The target is phosphoserine phosphatase from Shewanella.

Target sequence: MNLALFDFDGTITSKDTYTPFIYSSVPKWRLIVCYPILIPVIAAYKWQLIGGSRTRSIISKFAFWQQDEQHIKAIGEDYATSFDLQIKPQALARLQWHQMQGDTIVVVSASLNVYLAPWCRQHGFKLICAELESKKGKLTGRYINGDCSGAAKSNRVLAQFDLQDFDKVYAYGDTEEDKPMLELADVSYYRWQKLTG

Starting minibinder: GMEAEIRAFLKKVVNELIEIFDDTMAHLQEQVDTLKDAEDAGLGEEGFRRVARRVARRIARFARRALRRLRRIFRRVVRFARKMARKAHQ

Co-folded model of the target and the binder:
Amino acid sequence: MNLALFDFDGTITSKDTYTPFIYSSVPKWRLIVCYPILIPVIAAYKWQLIGGSRTRSIISKFAFWQQDEQHIKAIGEDYATSFDLQIKPQALARLQWHQMQGDTIVVVSASLNVYLAPWCRQHGFKLICAELESKKGKLTGRYINGDCSGAAKSNRVLAQFDLQDFDKVYAYGDTEEDKPMLELADVSYYRWQKLTG
Amino acid sequence: GMEAEIRAFLKKVVNELIEIFDDTMAHLQEQVDTLKDAEDAGLGEEGFRRVARRVARRIARFARRALRRLRRIFRRVVRFARKMARKAHQ
């Protein structure tokens, strides 16, 4: 039995899933009010003055602070029903191959639990991702246990799995933020090109 | 070079602005929690109004501190811009 670690956006899916979720889950008045503040944040990200982790953290606080947890979860469940149409052919083939072998498949992503969890449950995949914090039924905009990118991906995989329990470890990613996770694997693919193995 | 100096300075400024933002969100969350706890405790109208006035004073003090931090950052930006202009003329 093998362990298979998959990034989600750009690896399994052809398109980014985070940005459309923000636009569909956040009230228009909040987007209008926050947009002048978010423009400098996005510009700083594009100029490489801040990383994706900090950018997502700021956006999450603006988007979700004091939103109803159950309402956002319901939107996430509905949103997740669209993901099967976005699966890359290479990802579909590899996911099916791992399933046929009885391998443990884990999605490891910086994307949000509110839409990844229902999709992973539907497919029988384990999940490590960014999880929105709530207090008394309202979202705070913060992440439980931080972002899930870069070294956090590999650290969180190692916290949940003993790699020695598996015959081989496979990893699939498409960005620099995936490289620590890819380094855990015996066989790795970067942008669907074999890197190791 | 000059581009590397400017980039390092902007990164430092952006990080400080983000810290102010994070402190503000944390402070607002504490005040929301305080108001919800007072509501849940059933203090009555006068008791709740006293808590709300206290929260308002805390927010005002915090806002004044945040403005002072922003003014310091602005002064450093202006000073840095003048430094870079002098270097361009040498």
């Amino acid at each position: 039995m093998n362990l298979a670690l998959f990034d989600f956006d750009g690896t399994i899916t052809s398109k980014d899933t985070y940005t459309p979720f923000i636009y569909s889950s956040v009230p228009k008045w909040r987007l209008i009010v926050c947009y002048p503040i978010l423009i400098p944040v996005i510009a700083a990200y594009k100029w490489q003055l801040i990383g994706g982790s900090r950018t997502r953290s700021i956006i999450s606080k603006f988007a979700f602070w004091q939103q109803d947890e159950q309402h956002i979860k319901a939107i996430g469940e509905d949103y997740a029903t669209s993901f099967d149409l976005q699966i890359k052919p290479q990802a579909l083939a590899r996911l099916q191959w791992h399933q046929m072998q009885g391998d443990t498949i884990v999605v490891v992503s910086a994307s949000l639990n509110v839409y990844l969890a229902p999709w992973c449950r539907q497919h029988g995949f384990k999940l490590i991702c960014a999880e929105l914090e709530s207090k008394k039924g309202k979202l705070t905009g913060r992440y439980i246990n931080g972002d899930c990118s870069g070294a956090a991906k590999s650290n969180r995989v190692l916290a949940q799995f003993d790699l020695q329990d598996f015959d081989k470890v496979y990893a699939y990613g498409d960005t620099e933020e995936d490289k620590p996770m890819l380094e855990l694997a015996d066989v790795s693919y970067y942008r669907w090109q074999k890197l190791t193995g | 070079g000059m581009e590397a100096e400017i980039r390092a300075f902007l990164k430092k400024v952006v990080n400080e602005l983000i810290e102010i933002f994070d402190d503000t969100m944390a402070h607002l969350q504490e005040q929301v929690d305080t108001l919800k706890d007072a509501e849940d405790a059933g203090l009555g109208e006068e008791g709740f109004r006293r808590v709300a006035r206290r929260v308002a004073r805390r927010i005002a003090r915090f806002a004044r501190r945040a403005l002072r931090r922003l003014r310091r950052i602005f002064r450093r930006v202006v000073r840095f811009a003048r430094k870079m202009a002098r270097k361009a003329h040498q």

Every structure and binding outcome here comes from computed models of the complex, and none has been measured.

## F21→L

As far as binding the target goes, F21→L is predicted to be highly detrimental. In the starting design, our first parent, F21 sits on the binder's first helix and rests against I58, K61 and F62 on a target helix. The leucine variant has no reliable placement, which suggests that this parent depends on the broad aromatic ring.

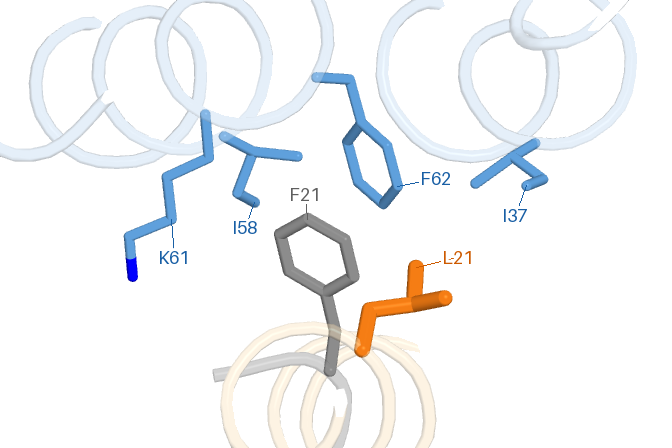
F21→L, with the old side chain in gray, the new one in orange, and target residues I37, I58, K61 and F62 in blue. Dashes in these pictures mark polar contacts in a single prediction; a bond that most other predictions lack is treated as absent in the text.

## D37→G and D40→H

Relative to the parent, D37→G with D40→H seems to strongly disfavor complex formation in the model. Both aspartates, farther along the same helix, form salt bridges with K136 in a target loop. Without them the binder's position becomes uncertain. Lost negative charge could be responsible, as could glycine's tendency to loosen a helix.

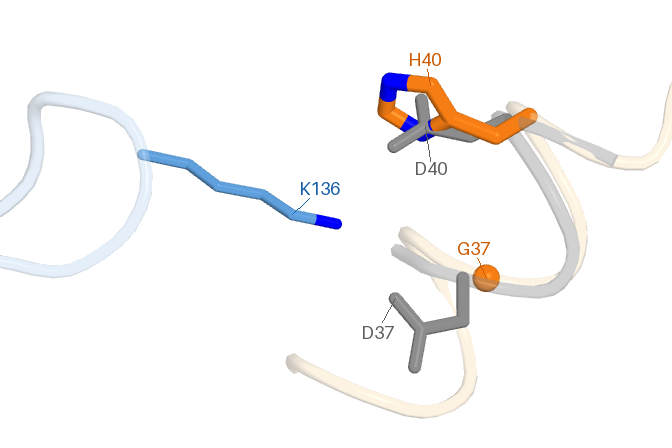
D37→G and D40→H beside the target's K136.

## N15→Y and D37→K

The computed outcome for N15→Y with D37→K is negative for binding. In the parent, N15 only grazes the target's I50 and R54, while D37 pairs with its K136. The variant yields no dependable complex. Lysine facing lysine may be repulsive, or tyrosine may crowd its neighbors, and the effects can't be separated.

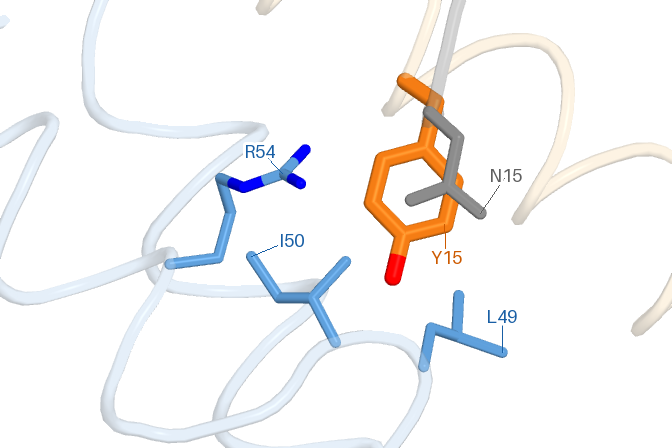
N15→Y with target residues L49, I50 and R54.

## R7→Y

For target binding, R7→Y is predicted to be neutral. Near the start of the binder's first helix, R7 hydrogen-bonds to the backbone of the target's W47. Tyrosine bonds to the backbone of neighboring Q48 instead and leans on L49. That looks like an even trade, and the parent keeps its arginine.

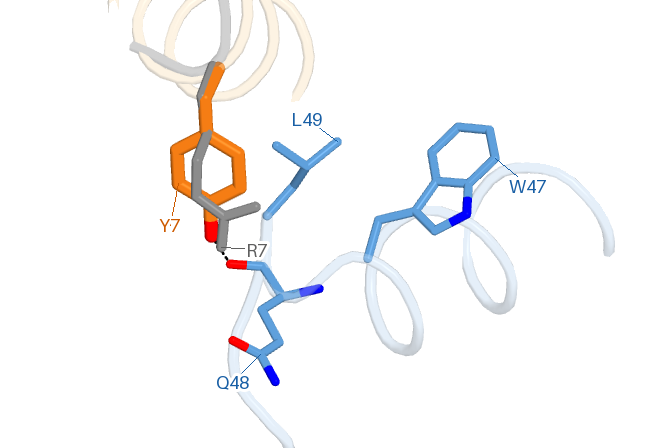
R7→Y next to the target's W47, Q48 and L49.

## D40→A

Compared with the parent, D40→A appears to disfavor the modelled complex. Alanine cannot make the salt bridge from D40 to the target's K136, and the variant finds no convincing position. Since the binder's D37 is still present, D40 probably contributes something that the nearby aspartate can't supply alone.

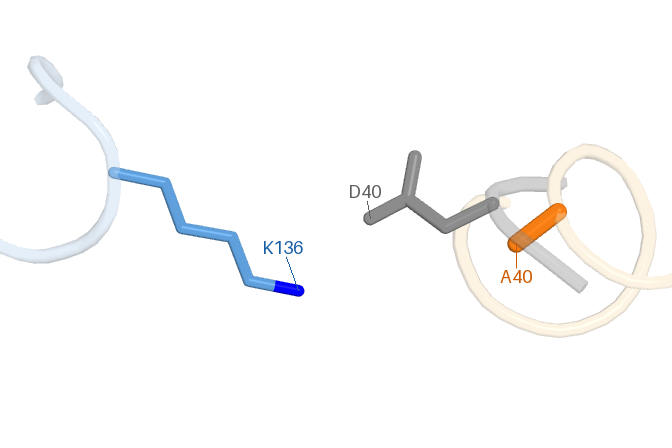
D40→A and the target's K136.

## L10→W

Computed against the parent, L10→W comes out negative for binding. The binder's L10 makes a hydrophobic contact with L49 in a target loop. Tryptophan is also hydrophobic but much larger, so it may not fit, though the variant's model is too uncertain to show a specific clash.

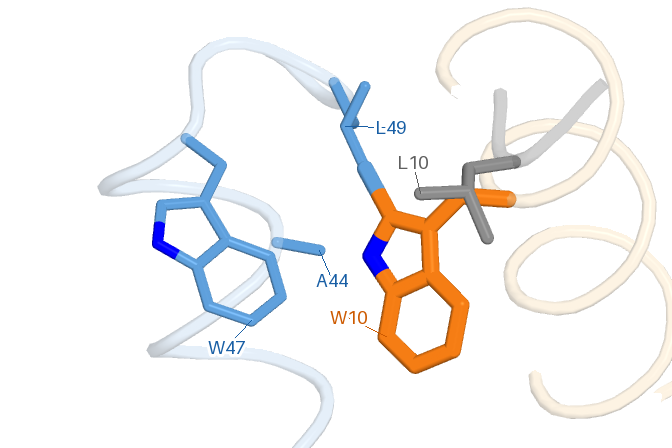
L10→W among target residues A44, W47 and L49.

## D22→Y

Where binding is concerned, D22→Y is expected to be very detrimental. D22, midway along the binder's first helix, forms a salt bridge with the target's K61. Tyrosine replaces that compact charge with a large neutral ring, and no trustworthy arrangement emerges. Losing the charge pair is a likely cause, perhaps compounded by bulk.

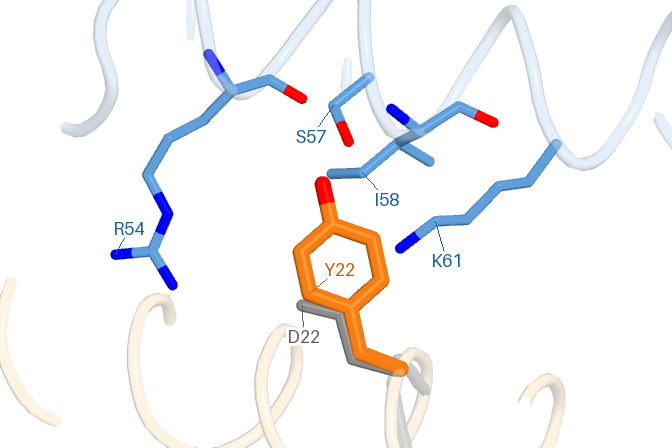
D22→Y, with the variant laid onto the parent's pose, beside target residues R54, S57, I58 and K61.

## V32→M

Relative to the parent, V32→M is predicted to strongly disfavor complex formation. The binder's V32 nestles against W65 and Q66 in a target loop. With methionine, the model can't settle on a bound position. A short, branched side chain may suit this spot better than a long, flexible one.

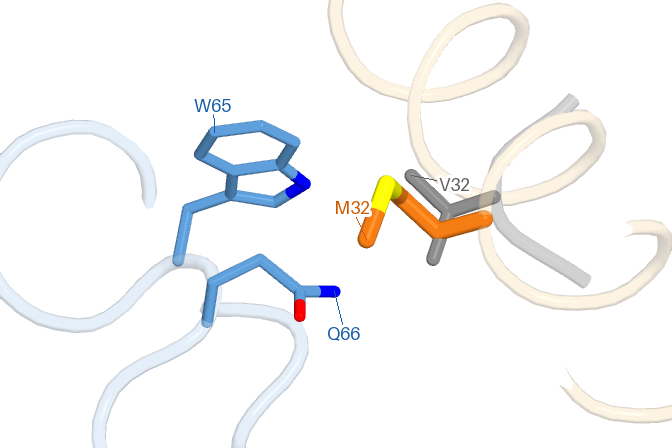
V32→M against the target's W65 and Q66.

## R7→T

The computed result for R7→T is negative for binding. The parent's arginine reaches the backbone of the target's W47, while the threonine variant can't be placed reliably. Tyrosine is tolerated here, so charge is unlikely to be the issue. Threonine may be too short, and it is also less comfortable in a helix.

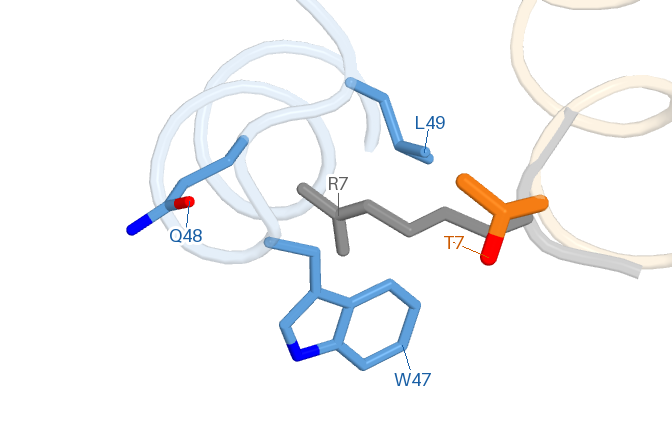
R7→T with target residues W47, Q48 and L49.

## A26→D and K36→D

As far as binding goes, A26→D with K36→D is predicted to be highly beneficial. A26 has no consistent partner, whereas D26 forms a salt bridge with R142 in a target loop. K36 only brushes the target's K136, whereas D36 packs against it. Elsewhere, the binder's R7 gains contact with the target's L49, and its D37 loses the salt bridge to K136.

A plausible reading is that one swap adds an attraction while the other removes a repulsion between lysines, though this variant alone can't divide the credit. Both swaps carry forward into the new parent.

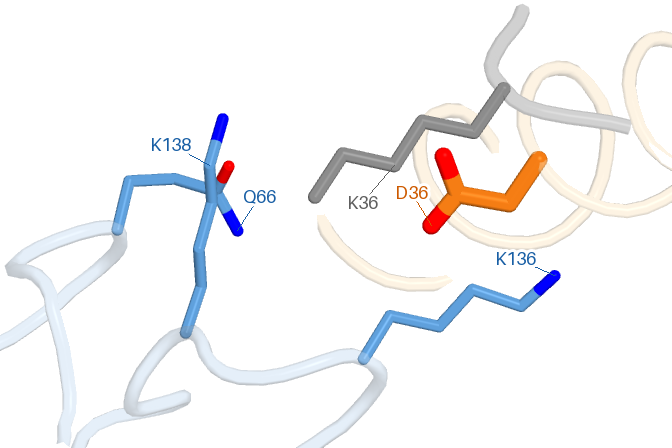
K36→D near the target's Q66, K136 and K138.

## D26→Y

Against the new parent, D26→Y seems to disfavor the predicted complex. The salt bridge to the target's R142 gives way to a glancing touch. The binder's N15 gains a hydrogen bond to the target's R54, and D37 pairs with K136 again, but these don't make up the difference. This supports a role for the charge on D26, which stays.

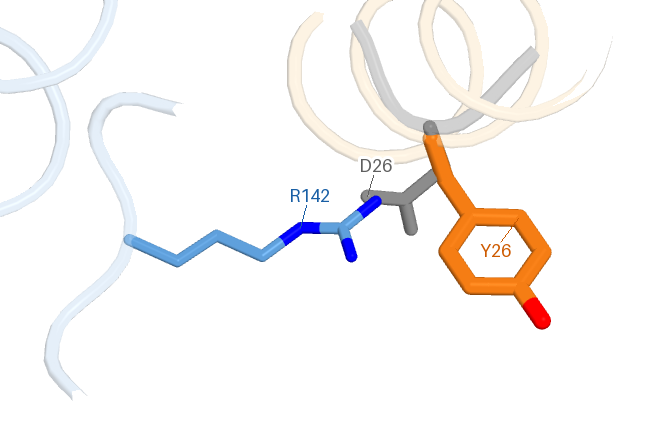
D26→Y facing the target's R142.

## Q29→V

Computed against the parent, Q29→V is strongly negative for binding. The binder's Q29 hydrogen-bonds to the target's W65 and lies against T140 and R142, spanning separate loops. The valine variant gives no credible complex, plausibly because its side chain has neither the reach nor the polar amide for that job.

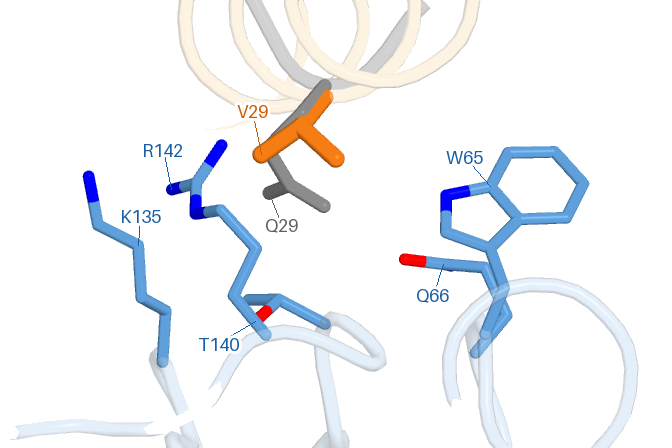
Q29→V with target residues W65, Q66, K135, T140 and R142.

## E19→Q and D22→V

For target binding, E19→Q with D22→V is predicted to be detrimental. E19 hardly meets the target's R54, while Q19 hydrogen-bonds to it. V22 still touches the target's K61 but can't form the salt bridge that D22 makes.

Other contacts shift too. The binder's D26 picks up K61, and its K11 and N15 gain contacts, while its V14, F21 and V32 lose some packing. As with D22→Y, removing the acid may be the main cost, but the paired swap leaves that open.

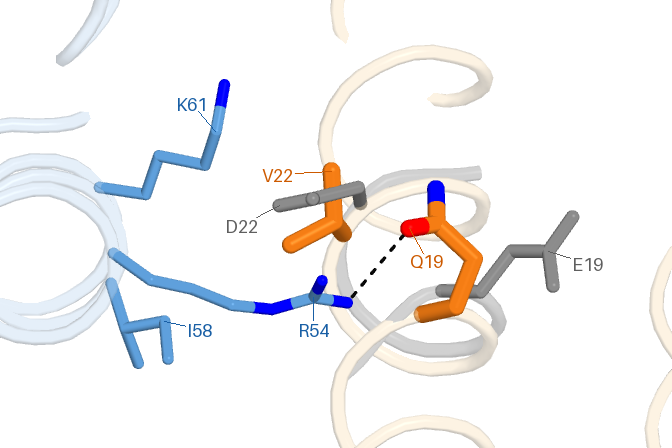
D22→V and E19→Q beside the target's R54, I58 and K61.

## D33→Y

Relative to the parent, D33→Y appears to strongly disfavor complex formation in the model. D33 forms a salt bridge with K135 in a target loop. Tyrosine lies against that lysine and hydrogen-bonds to the target's E133, while the binder's N15 gains a bond to the target's R54. These contacts don't readily explain so large a drop, although the ring may be awkward to accommodate.

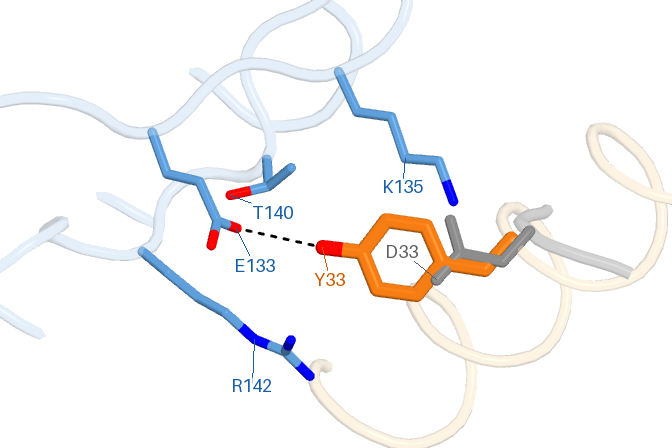
D33→Y among target residues E133, K135, T140 and R142.

## D36→N

The computed outcome for D36→N is flat for binding. Asparagine rests against the target's K136 just as aspartate does, so a negative charge seems unnecessary here. Any benefit from K36→D may have more to do with removing the binder's lysine. The parent keeps D36.

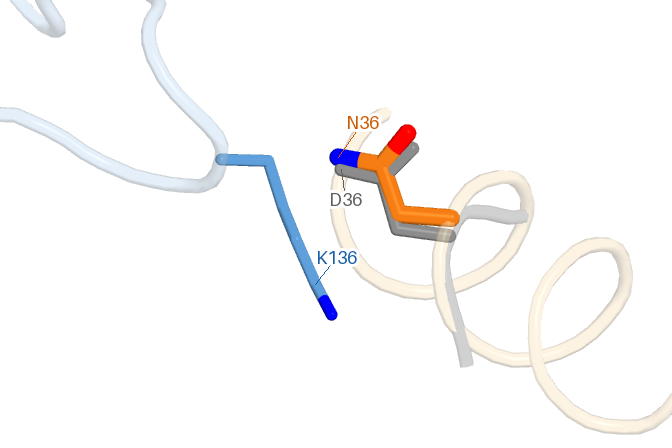
D36→N next to the target's K136.

## R7→M and D33→L

As far as binding goes, R7→M with D33→L is expected to be neutral. M7 keeps contact with the target's L49 but gives up arginine's hydrogen bonds to the W47 and Q48 backbone. L33 trades the salt bridge with the target's K135 for packing against it.

Meanwhile, the binder's K11 meets L49 and its D37 pairs with K136, while its V14 and V32 lose contact with the target's A44 and Q66, respectively. Packing may stand in for the lost polar bonds, or the swaps may offset each other. Neither carries forward.

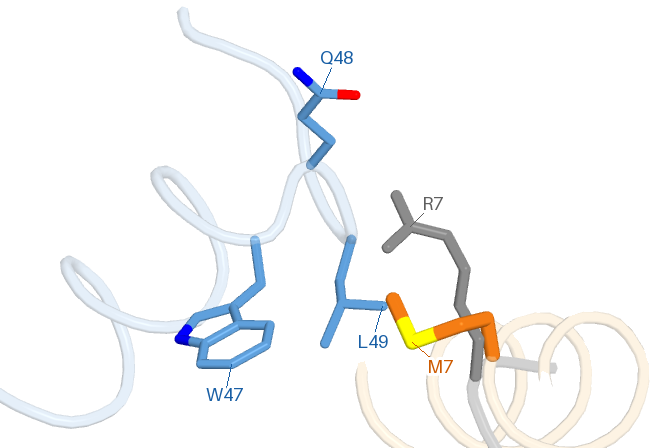
R7→M with the target's W47, Q48 and L49.

## R7→W and V32→Y

Compared with the parent, R7→W with V32→Y is predicted to strongly disfavor the complex. W7 lies against the target's W47 and L49 without arginine's backbone hydrogen bonds. Y32 touches the target's W65 and Q66, where this parent's V32 touches Q66. The binder's K11, N15 and D37 gain contacts, and its V14 loses the target's A44.

The contacts alone don't account for the drop. Excess bulk at position 32 would agree with V32→M, but tryptophan could share the blame.

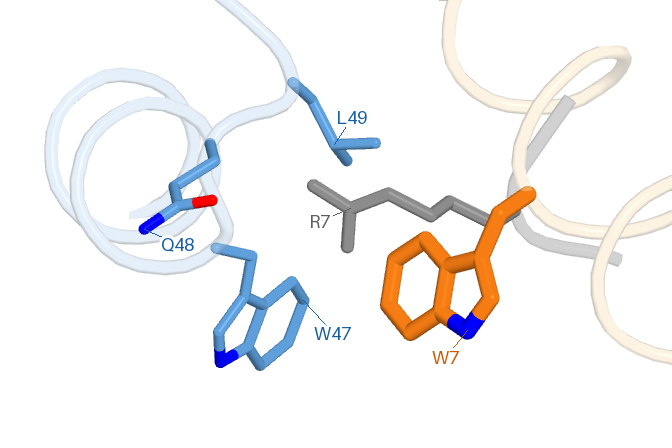
R7→W beside target residues W47, Q48 and L49.

## F21→L in the current parent

Computed against the current parent, F21→L is positive for binding. F21 contacts the target's I58, K61 and F62, while L21 keeps I58 and F62 and exchanges K61 for I37. Its neighbors on the binder also gain: N15 hydrogen-bonds to the target's R54, I18 reaches V41, and M25 meets F62.

The same swap is predicted to be very harmful in the starting design. Perhaps, with D26 and D36 helping to hold the helix, the smaller side chain lets it settle against the target. The swap is kept.

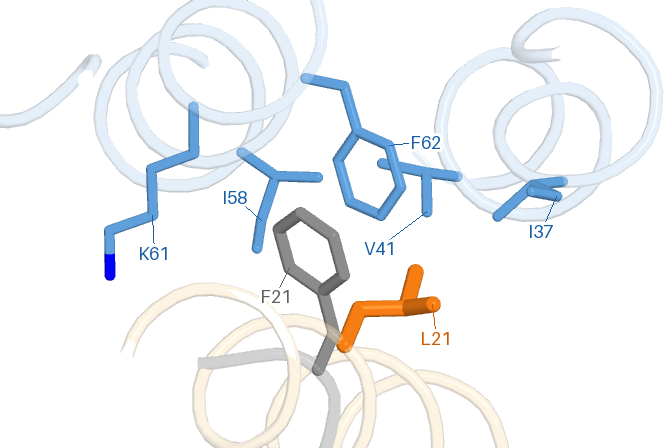
F21→L with target residues I37, V41, I58, K61 and F62.

## What this target wants

The best design overall combines F21→L, A26→D and K36→D. Its interface is modelled with confidence, and its predicted binding is far better than that of the starting design.

Final sequence: GMEAEIRAFLKKVVNELIEILDDTMDHLQEQVDTLDDAEDAGLGEEGFRRVARRVARRIARFARRALRRLRRIFRRVVRFARKMARKAHQ

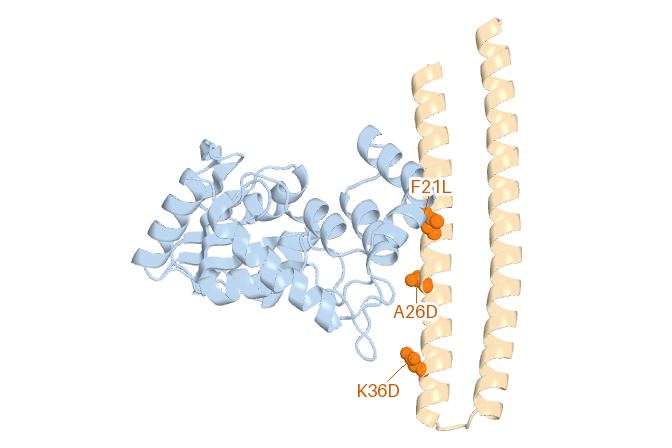
The final complex, with the target in pale blue, the binder in pale orange, and side chains that differ from the start as orange spheres.

The predictions favor a binder helix that pairs a hydrophobic strip with well-placed acids. The binder's V14, I18, L21, M25, L28 and V32 form the strip, covering target residues that include I50, I58, F62 and W65. Bigger is not a safe bet: tryptophan at binder position 10 and methionine at 32 both lower predicted binding. Position 21 depends on context, with leucine favored over phenylalanine only in the parent carrying D26 and D36.

On the polar side, the models favor aspartates at binder positions 22, 26 and 40, facing the target's K61, R142 and K136, and glutamine at 29 to hydrogen-bond with the target's W65. Binder position 36 does about equally well with aspartate or asparagine. Position 7 accepts arginine or tyrosine but fares worse with threonine, and methionine there is tolerated together with leucine at 33.

The predictions argue against tyrosine in place of the acids at 22, 26 or 33, and against valine at 29. More tentatively, since the evidence comes from paired swaps, they also argue against lysine at 36 or 37, opposite the target's K136.